Designing a minibinder against a MoaD/ThiS family protein

The target is a MoaD/ThiS family protein from Actinomycetota, one of a group of small sulfur carriers with a ubiquitin-like fold. The site combines a largely hydrophobic patch of strands, the neighbouring loops and the C-terminal tail.

Target sequence: MARVSVKLPVGMTTADGRREVECDAATVGEALEQAVVVEPRLKPRIFRDDGRMWAGVFLNGRNINAREGLATVLEDGDTMKVVPPISGG

Starting binder, 92 residues: DKKRKYRINIKEIPVGTPTIYNFDFRSDKGDRLRFSITVEGDTILAPKLSSSSKGQDRVIDIAEEVIMAALTAGRPLDVDSIKRRVLDKLNQ

Here is the predicted structure of the unmutated complex.
Amino acid sequence: MARVSVKLPVGMTTADGRREVECDAATVGEALEQAVVVEPRLKPRIFRDDGRMWAGVFLNGRNINAREGLATVLEDGDTMKVVPPISGG
Amino acid sequence: DKKRKYRINIKEIPVGTPTIYNFDFRSDKGDRLRFSITVEGDTILAPKLSSSSKGQDRVIDIAEEVIMAALTAGRPLDVDSIKRRVLDKLNQ
């Protein structure tokens, strides 16, 4: 378990006005699930209806696809940023 | 602020790795913000402020998100595309 922050997409804030959600999780995937509980509007921005992740997720500035994806292990103080897909046309 | 007009000048440091994008944000209301975003491969470094001014954190966040989205999609980063997308987001 690690204490991490998940920064919300631009234009989204929590009910108390924060741009991030703090989570205790072992992996990126667990942190995202906790963030969705806190901010349900995140779910369609991160996951498709079939459960596939279509958002970009950066851990300390590095795309998790260059690591273990959702299974990437977290450390205390890690910061995650969620980047919803922008229609690229 | 939604009626404010924005312009952003972006300068890419000459070809190489890492690539540095220097942003010079200005508004028609006199706001001025300068910062840089550095990209090394698929890693984006924390933005660095070049001048001391009142932060438009939204502007910095938008610029970062635009670059991250391009990296996620595997699209080439180019200044004109970044500028257009940043301005589009600012006008929402």

The binder lays its first helix across target Val10, Phe58 and Val83, while the loop around binder residue 44 meets target Gly61. Every structure and outcome here is a computer prediction, and none is measured. Mutations are always in the binder, and each trial is made on the running best and compared with it.

Trial 1. With Asp61Thr/Glu64Trp/Lys89Val, is the binder predicted to become less sticky? On the first helix, Asp61 forms salt bridges with target Lys7 and Arg19, and Glu64 with target Lys81. Lys89, on the second helix, has no steady contact. Result: Yes, far less sticky, and the model finds no convincing placement. Removing two acids that face positive charges is a plausible cause.

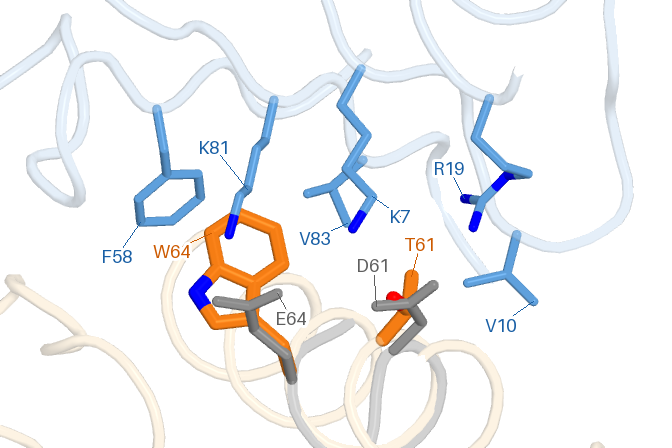
Glu64Trp and Asp61Thr overlaid on the earlier pose near target Lys7, Arg19 and Lys81, with old side chains gray, new ones orange and target residues blue. Here and below, any dashes link polar atoms that lie close in one sampled model; the text goes by what most predictions agree on, which may be fewer bonds.

Trial 2. True or false: Ile44Met/Ile62Phe/Arg75Glu boosts predicted affinity? Ile44 rests on target Phe58 and Gly61, sharing a backbone hydrogen bond with the latter. Ile62 leans on target Val10, and Arg75, just past the first helix, grazes target Ile86. Result: False; predicted affinity falls sharply, and the pose becomes uncertain. The longer methionine or bulkier phenylalanine may fit poorly, though the charge reversal could also matter.

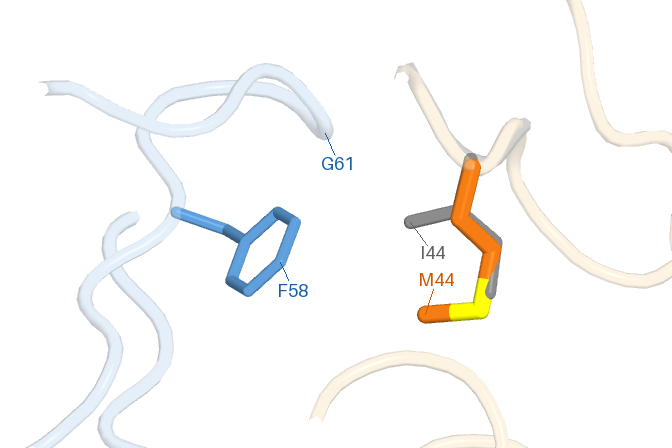
Ile44Met overlaid on the earlier pose beside target Phe58 and Gly61.

Trial 3. Does modelled binding survive Glu65Tyr/Met68Tyr/Arg75His intact? Mid-helix, Glu65 hydrogen-bonds to the backbone of target Val10 and lies against it and Pro84. Met68 nestles among target Phe58, Lys81 and Val83, while Arg75 is peripheral. Result: No, it weakens greatly, with no reliable pose. Two rigid rings probably struggle to fit where flexible chains sit.

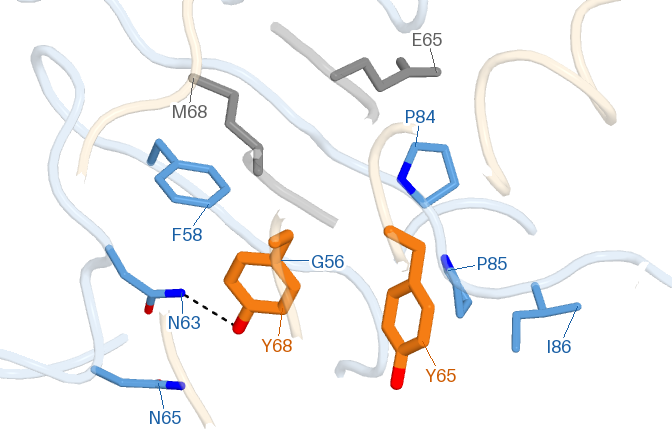
Met68Tyr and Glu65Tyr with target Phe58, Asn63, Pro84 and Ile86.

Trial 4. Is Ile44Val/Glu65Ser/Ala69Gly a weaker or stronger partner in the model? Ile44 covers target Phe58 and Gly61, Glu65 reaches the backbone of target Val10, and Ala69 touches target Ile86. Result: Much weaker, it appears, and no arrangement is trustworthy. Serine is probably too short for the glutamate's hydrogen bond, and glycine tends to loosen helices. Any separate effect of the valine is hidden.

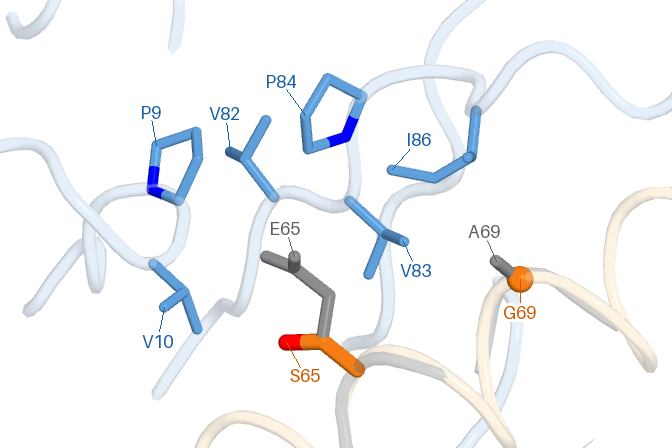
Glu65Ser and Ala69Gly overlaid on the earlier pose near target Val10, Pro84 and Ile86.

Trial 5. Does Ile44Phe/Ile62Val/Glu64Asp leave predicted binding unchanged? Ile44 meets target Phe58 and Gly61, Ile62 meets target Val10, and Glu64 pairs with target Lys81. Result: No, it drops steeply, and the model cannot settle the complex. A ring may crowd the binder's loop, or the shorter acid may fall short of the lysine.

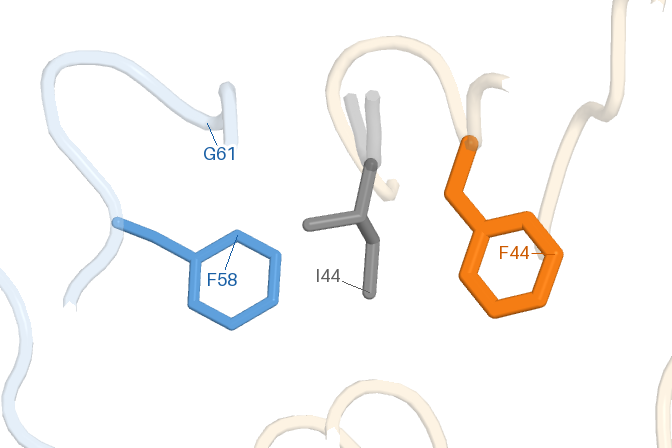
Ile44Phe overlaid on the earlier pose beside target Phe58 and Gly61.

Trial 6. Does Glu65Arg/Ala69Gly/Leu71Ala make the modelled binder less sticky? These helix positions contact, in turn, target Val10 and Pro84, target Ile86, and target Phe58. Result: Yes, much less sticky, with no dependable pose. Arginine cannot accept a hydrogen bond as glutamate does, and the other two mutations strip away nonpolar surface, so all three are suspects.

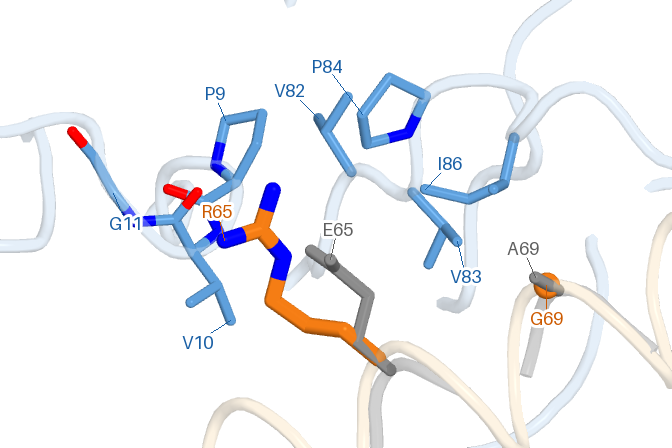
Glu65Arg and Ala69Gly overlaid on the earlier pose near target Val10, Pro84 and Ile86.

Trial 7. True or false: Asp61Gly/Glu65Arg/Arg75Ile raises computed affinity? Asp61 pairs with target Lys7 and Arg19, Glu65 bonds to target Val10, and Arg75 brushes target Ile86. Result: False; computed affinity plunges, and the placement is unresolved. The helix loses two acids and gains a positive charge, which likely suits this basic edge of the site poorly.

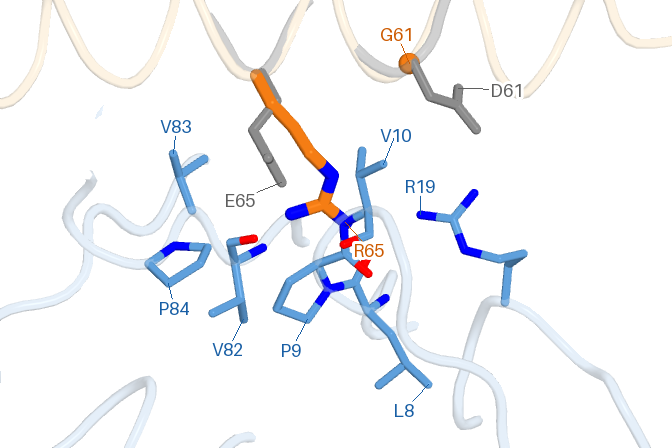
Glu65Arg and Asp61Gly overlaid on the earlier pose near target Val10, Arg19 and Pro84.

Trial 8. Does predicted binding come through Asp42Tyr/Glu64Leu/Arg85Asp intact? Loop residue Asp42 skims target Phe58, Gly61, Arg62, Asn63 and Ala66. Glu64 pairs with target Lys81, and Arg85, on the second helix, lightly touches target Ile86 and Ser87. Result: No, it weakens severely, and no credible pose emerges. The lost salt bridge or the bulky tyrosine could be responsible.

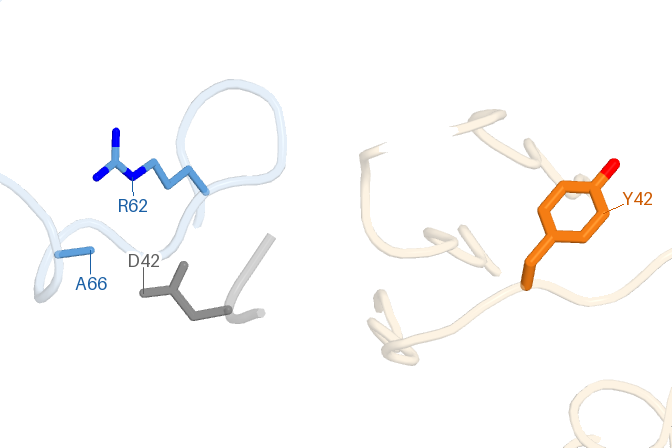
Asp42Tyr overlaid on the earlier pose near target Arg62 and Ala66.

Trial 9. Is Thr43Trp/Ile44Asn/Glu64Met predicted to be a weaker or stronger partner? Thr43 and Ile44 lie against target Gly61, Ile44 also meets target Phe58, and Glu64 pairs with target Lys81. Result: Far weaker, it seems, without a well-defined complex. Tryptophan and asparagine may distort the loop that supplies a backbone hydrogen bond, while methionine cannot form a salt bridge.

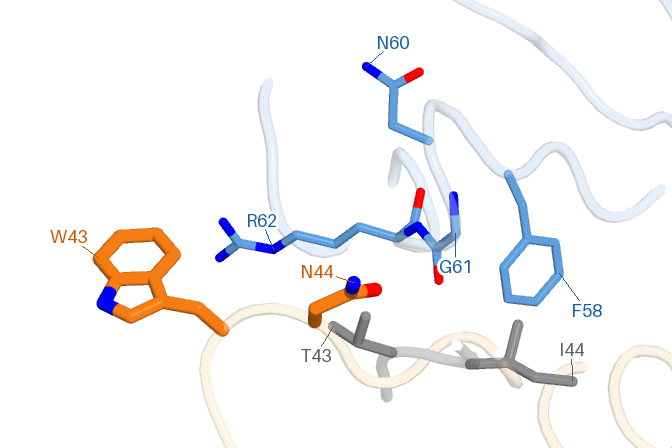
Thr43Trp and Ile44Asn overlaid on the earlier pose near target Phe58, Gly61 and Arg62.

Trial 10. Does Lys11His/Thr17Asp/Leu77Met leave modelled binding unchanged? Lys11 is on the first strand, the other two are in loops, and none steadily touches the target. Result: No, it goes down. The new residues make no lasting contact either, so the interface does not explain the decline. The starting design remains the running best.

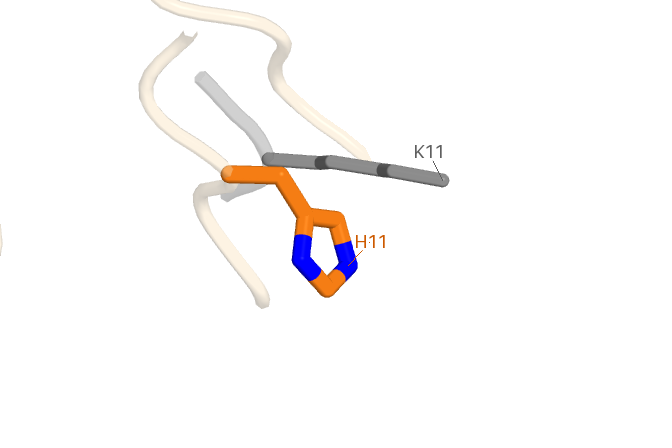
Lys11His, with no target residue near enough to be drawn.

Trial 11. Should we predict a less sticky binder with Asp61Leu/Met68Ala/Thr72His? Asp61 pairs with target Lys7 and Arg19, Met68 sits among target Phe58, Lys81 and Val83, and helix residue Thr72 rests on target Gly56. Result: Yes, far less sticky, and the pose is in doubt. Alanine probably leaves a hollow, histidine may crowd the glycine, and leucine offers no charge.

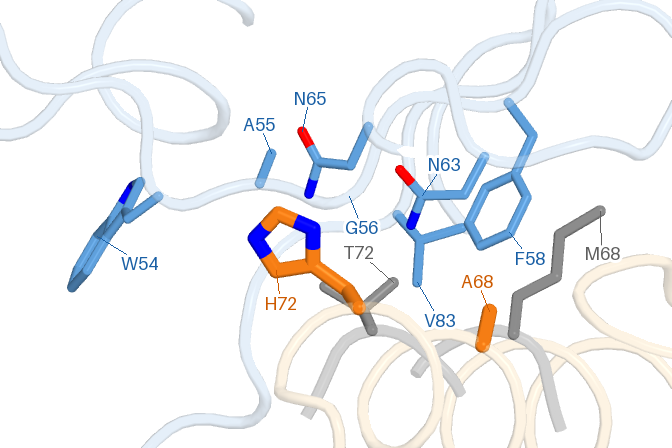
Thr72His and Met68Ala with target Gly56, Phe58 and Val83.

Trial 12. True or false: Asp42Gln/Ile44Val/Ile62Thr boosts predicted affinity? Asp42 only skims the target around Asn63, Ile44 meets target Phe58 and Gly61, and Ile62 leans on target Val10. Result: True, predicted affinity goes up, and this becomes the running best. Gln42 lies against target Asn63 and Ala66 and makes two hydrogen bonds to Asn63, one between backbones. Val44 gives up its packing but keeps the backbone bond to target Gly61, and Thr62 only brushes target Val10. The longer, neutral glutamine plausibly secures the loop, although no mutation is tested alone. Ile44Val also features in trial 4, so a losing combination can contain a tolerable mutation.

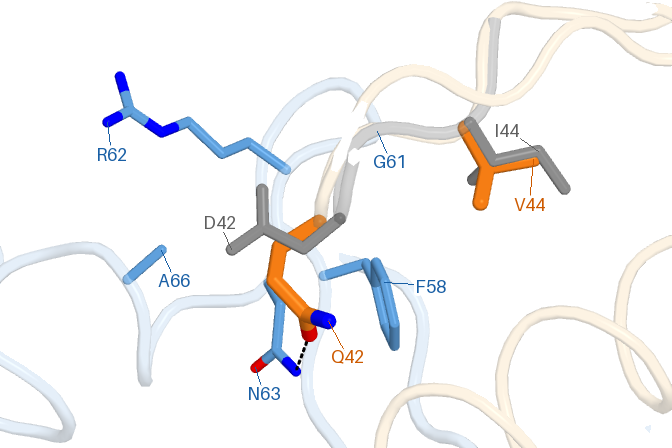
Asp42Gln and Ile44Val with target Phe58, Gly61, Asn63 and Ala66.

Trial 13. Does computed binding survive Pro14Arg/Ala73Gln/Arg85His intact? Pro14, on the first strand, and Ala73, late in the first helix, have no steady contacts. Arg85 now lies against target Ile86. Result: Yes, and it improves, so all three are carried forward. Gln73 meets target Pro85 and hydrogen-bonds to the backbone of target Ile86. His85 keeps the Ile86 contact and bonds to the backbone of target Ser87. Binder Ala69 also reaches target Pro85, while Arg14 stays clear. An exposed tail offers free backbone groups, and polar side chains that satisfy them likely help.

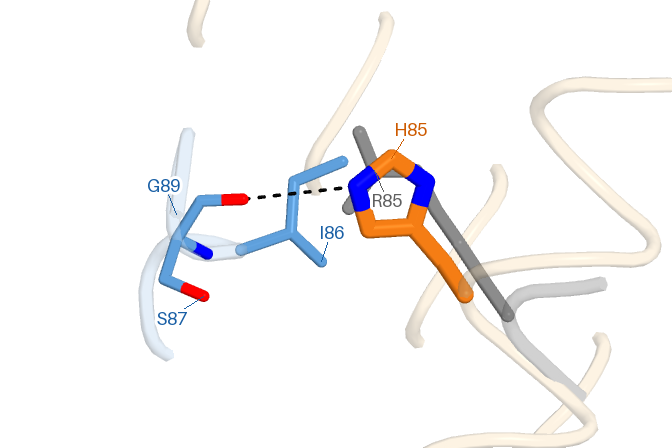
Arg85His with target Ile86, Ser87 and Gly89.

Trial 14. Is Arg58Pro/Val66Arg/Ala69Leu a weaker or stronger partner in the model? Along the first helix, Arg58 grazes target Val10, Val66 grazes target Ile86, and Ala69 fits against target Pro85 and Ile86. Result: Much weaker, it appears. Pro58 and Arg66 remain marginal, and Leu69 adds target Val83. However, binder Glu64, Glu65 and Gln73 lose their packing on target Lys81, Pro84 and Pro85, respectively. Leucine may wedge the surfaces apart, or proline may disturb the helix.

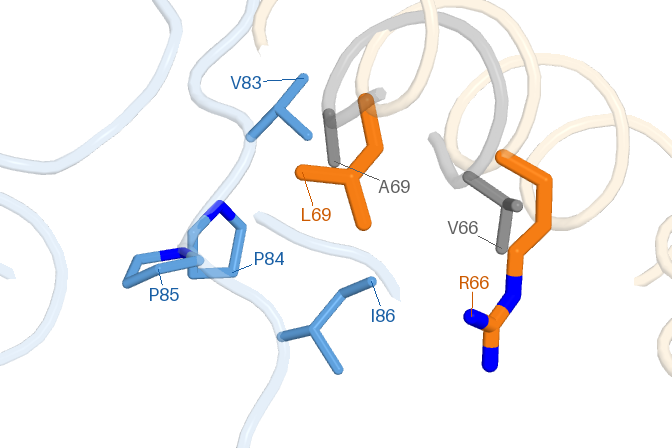
Ala69Leu and Val66Arg with target Val83, Pro84, Pro85 and Ile86.

Trial 15. Does Val44Ile/Glu64Lys/Arg75Ser leave predicted binding unchanged? Val44 bonds to the backbone of target Gly61, Glu64 pairs with target Lys81, and Arg75 now rests on target Ile86. Result: No, it falls heavily, leaving no reliable pose. Isoleucine is accommodated in the starting design, so likelier causes are a lysine facing a lysine and the shortened side chain beside the tail.

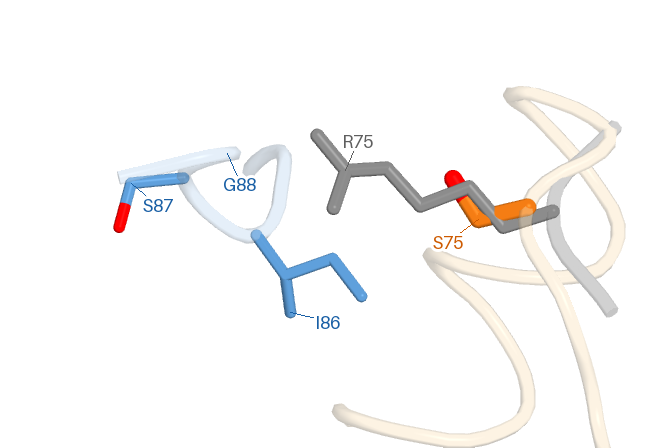
Arg75Ser overlaid on the earlier pose near target Ile86, Ser87 and Gly88.

Trial 16. Does Arg7Thr/Phe25Val/Ala70Met make the modelled binder less sticky? Strand residues Arg7 and Phe25 have no steady contacts, and helix residue Ala70 just reaches target Ile86. Result: No, it becomes stickier, giving a new running best. Met70 settles against target Ile86, although binder Ala69 loses target Pro85. Flexible, nonpolar methionine plausibly suits the isoleucine. Thr7 and Val25 make no lasting contact, but indirect effects remain possible.

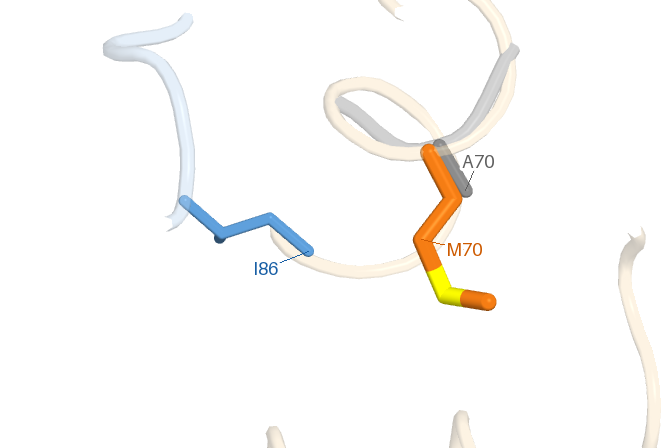
Ala70Met beside target Ile86.

Trial 17. True or false: Glu65Met/Gln73Ile/Arg75Val raises computed affinity? Glu65 bonds to the backbone of target Val10, and Gln73 to that of target Ile86. Arg75 now covers target Ile86 and bonds to its backbone and that of target Gly88. Result: False; computed affinity goes down. Met65 merely brushes target Val10 and Val83, while Ile73 and Val75 have no steady contact. Nonpolar side chains cannot replace those hydrogen bonds, which probably explains the loss.

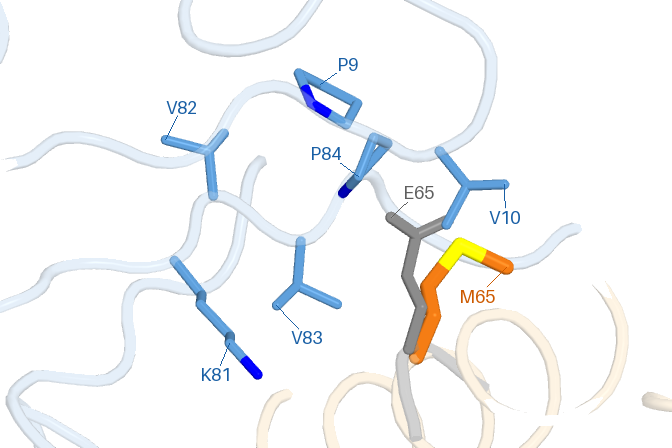
Glu65Met with target Val10, Val83 and Pro84.

Trial 18. Does predicted binding withstand Gln42Asn/Thr43Ser/Met68Ile intact? Gln42 holds target Asn63 and Ala66, Thr43 skims target Gly61 and Arg62, and Met68 contacts target Phe58, Lys81 and Val83. Result: No, it weakens greatly. Asn42 loses both hydrogen bonds, Ser43 stays marginal, and Ile68 misses target Lys81. Binder Leu71 leaves target Phe58 as Val44 meets it, and Glu65 trades target Pro84 for Pro9 and Val83. Shorter reach at 42 and branching at 68 may shift the whole fit.

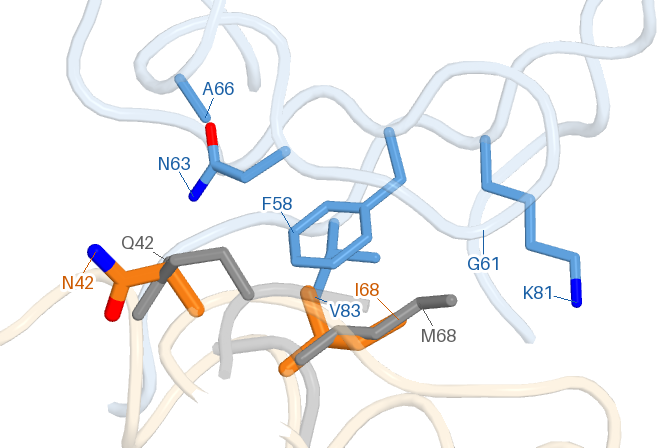
Met68Ile and Gln42Asn with target Phe58, Asn63, Lys81 and Val83.

Trial 19. Is Asp61Glu/Leu71Tyr/Arg75Tyr predicted to be a weaker or stronger partner? Asp61 now pairs with target Arg19 alone, Leu71 rests on target Phe58, and Arg75 bonds to target Ile86 and Gly88. Result: Far weaker, it appears. Glu61 keeps the salt bridge, and Tyr75 touches target Ile86 but loses the hydrogen bonds. Tyr71 keeps target Phe58 and, with binder Thr72, reaches target Asn63, which Gln42 releases. Binder Thr43 gains target Gly61. The ring at 71 may displace the glutamine, exchanging good contacts for poorer ones.

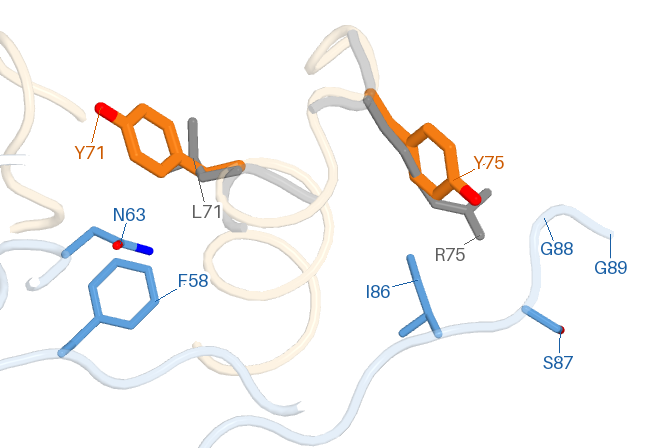
Arg75Tyr and Leu71Tyr with target Phe58, Asn63, Ile86 and Gly88.

The best design overall comes from trial 16 and also carries the mutations of trials 12 and 13. It is predicted to bind far better than the start, with a confidently modelled interface.

Final binder: DKKRKYTINIKEIRVGTPTIYNFDVRSDKGDRLRFSITVEGQTVLAPKLSSSSKGQDRVIDTAEEVIMAMLTQGRPLDVDSIKRHVLDKLNQ

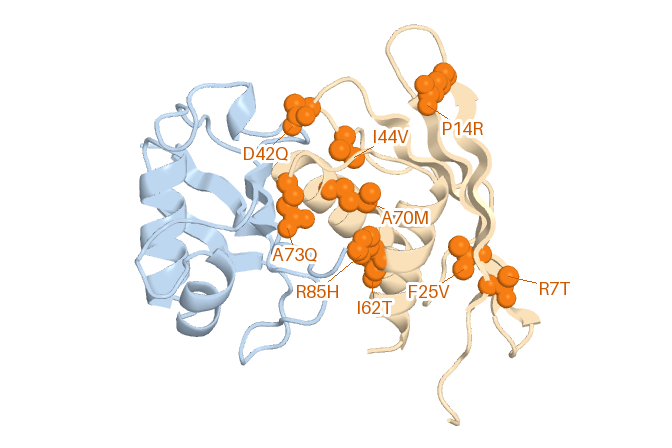
The final complex, with the target pale blue, the binder pale orange and side chains that differ from the start as orange spheres.

What does this target want? Since mutations come in groups, the preferences at single positions are inferences. At the centre, the predictions favor moderate nonpolar side chains: binder Met68 and Leu71 on target Phe58, with compact Ala69 and Thr72 against target Ile86 and Gly56. They favor acids at binder 61, facing target Arg19, and at 65, bonding to the backbone of target Val10. Glu64 is not a steady contact in the final model, but every variant replacing it fares far worse.

At the edges, the predictions favor hydrogen bonds to the target's backbone. In the binder's loop, Gln42 holds target Asn63 and Val44 pairs with target Gly61. At the target's tail, binder Met70 and His85 enclose Ile86, while Gln73 and Arg75 supply long polar side chains for its backbone. The predictions disfavor aromatic rings in the binder's 42–44 loop or along the contact face of its first helix, glycine or proline in that helix, loss of its acids, and nonpolar replacements for side chains that bond to the target's backbone.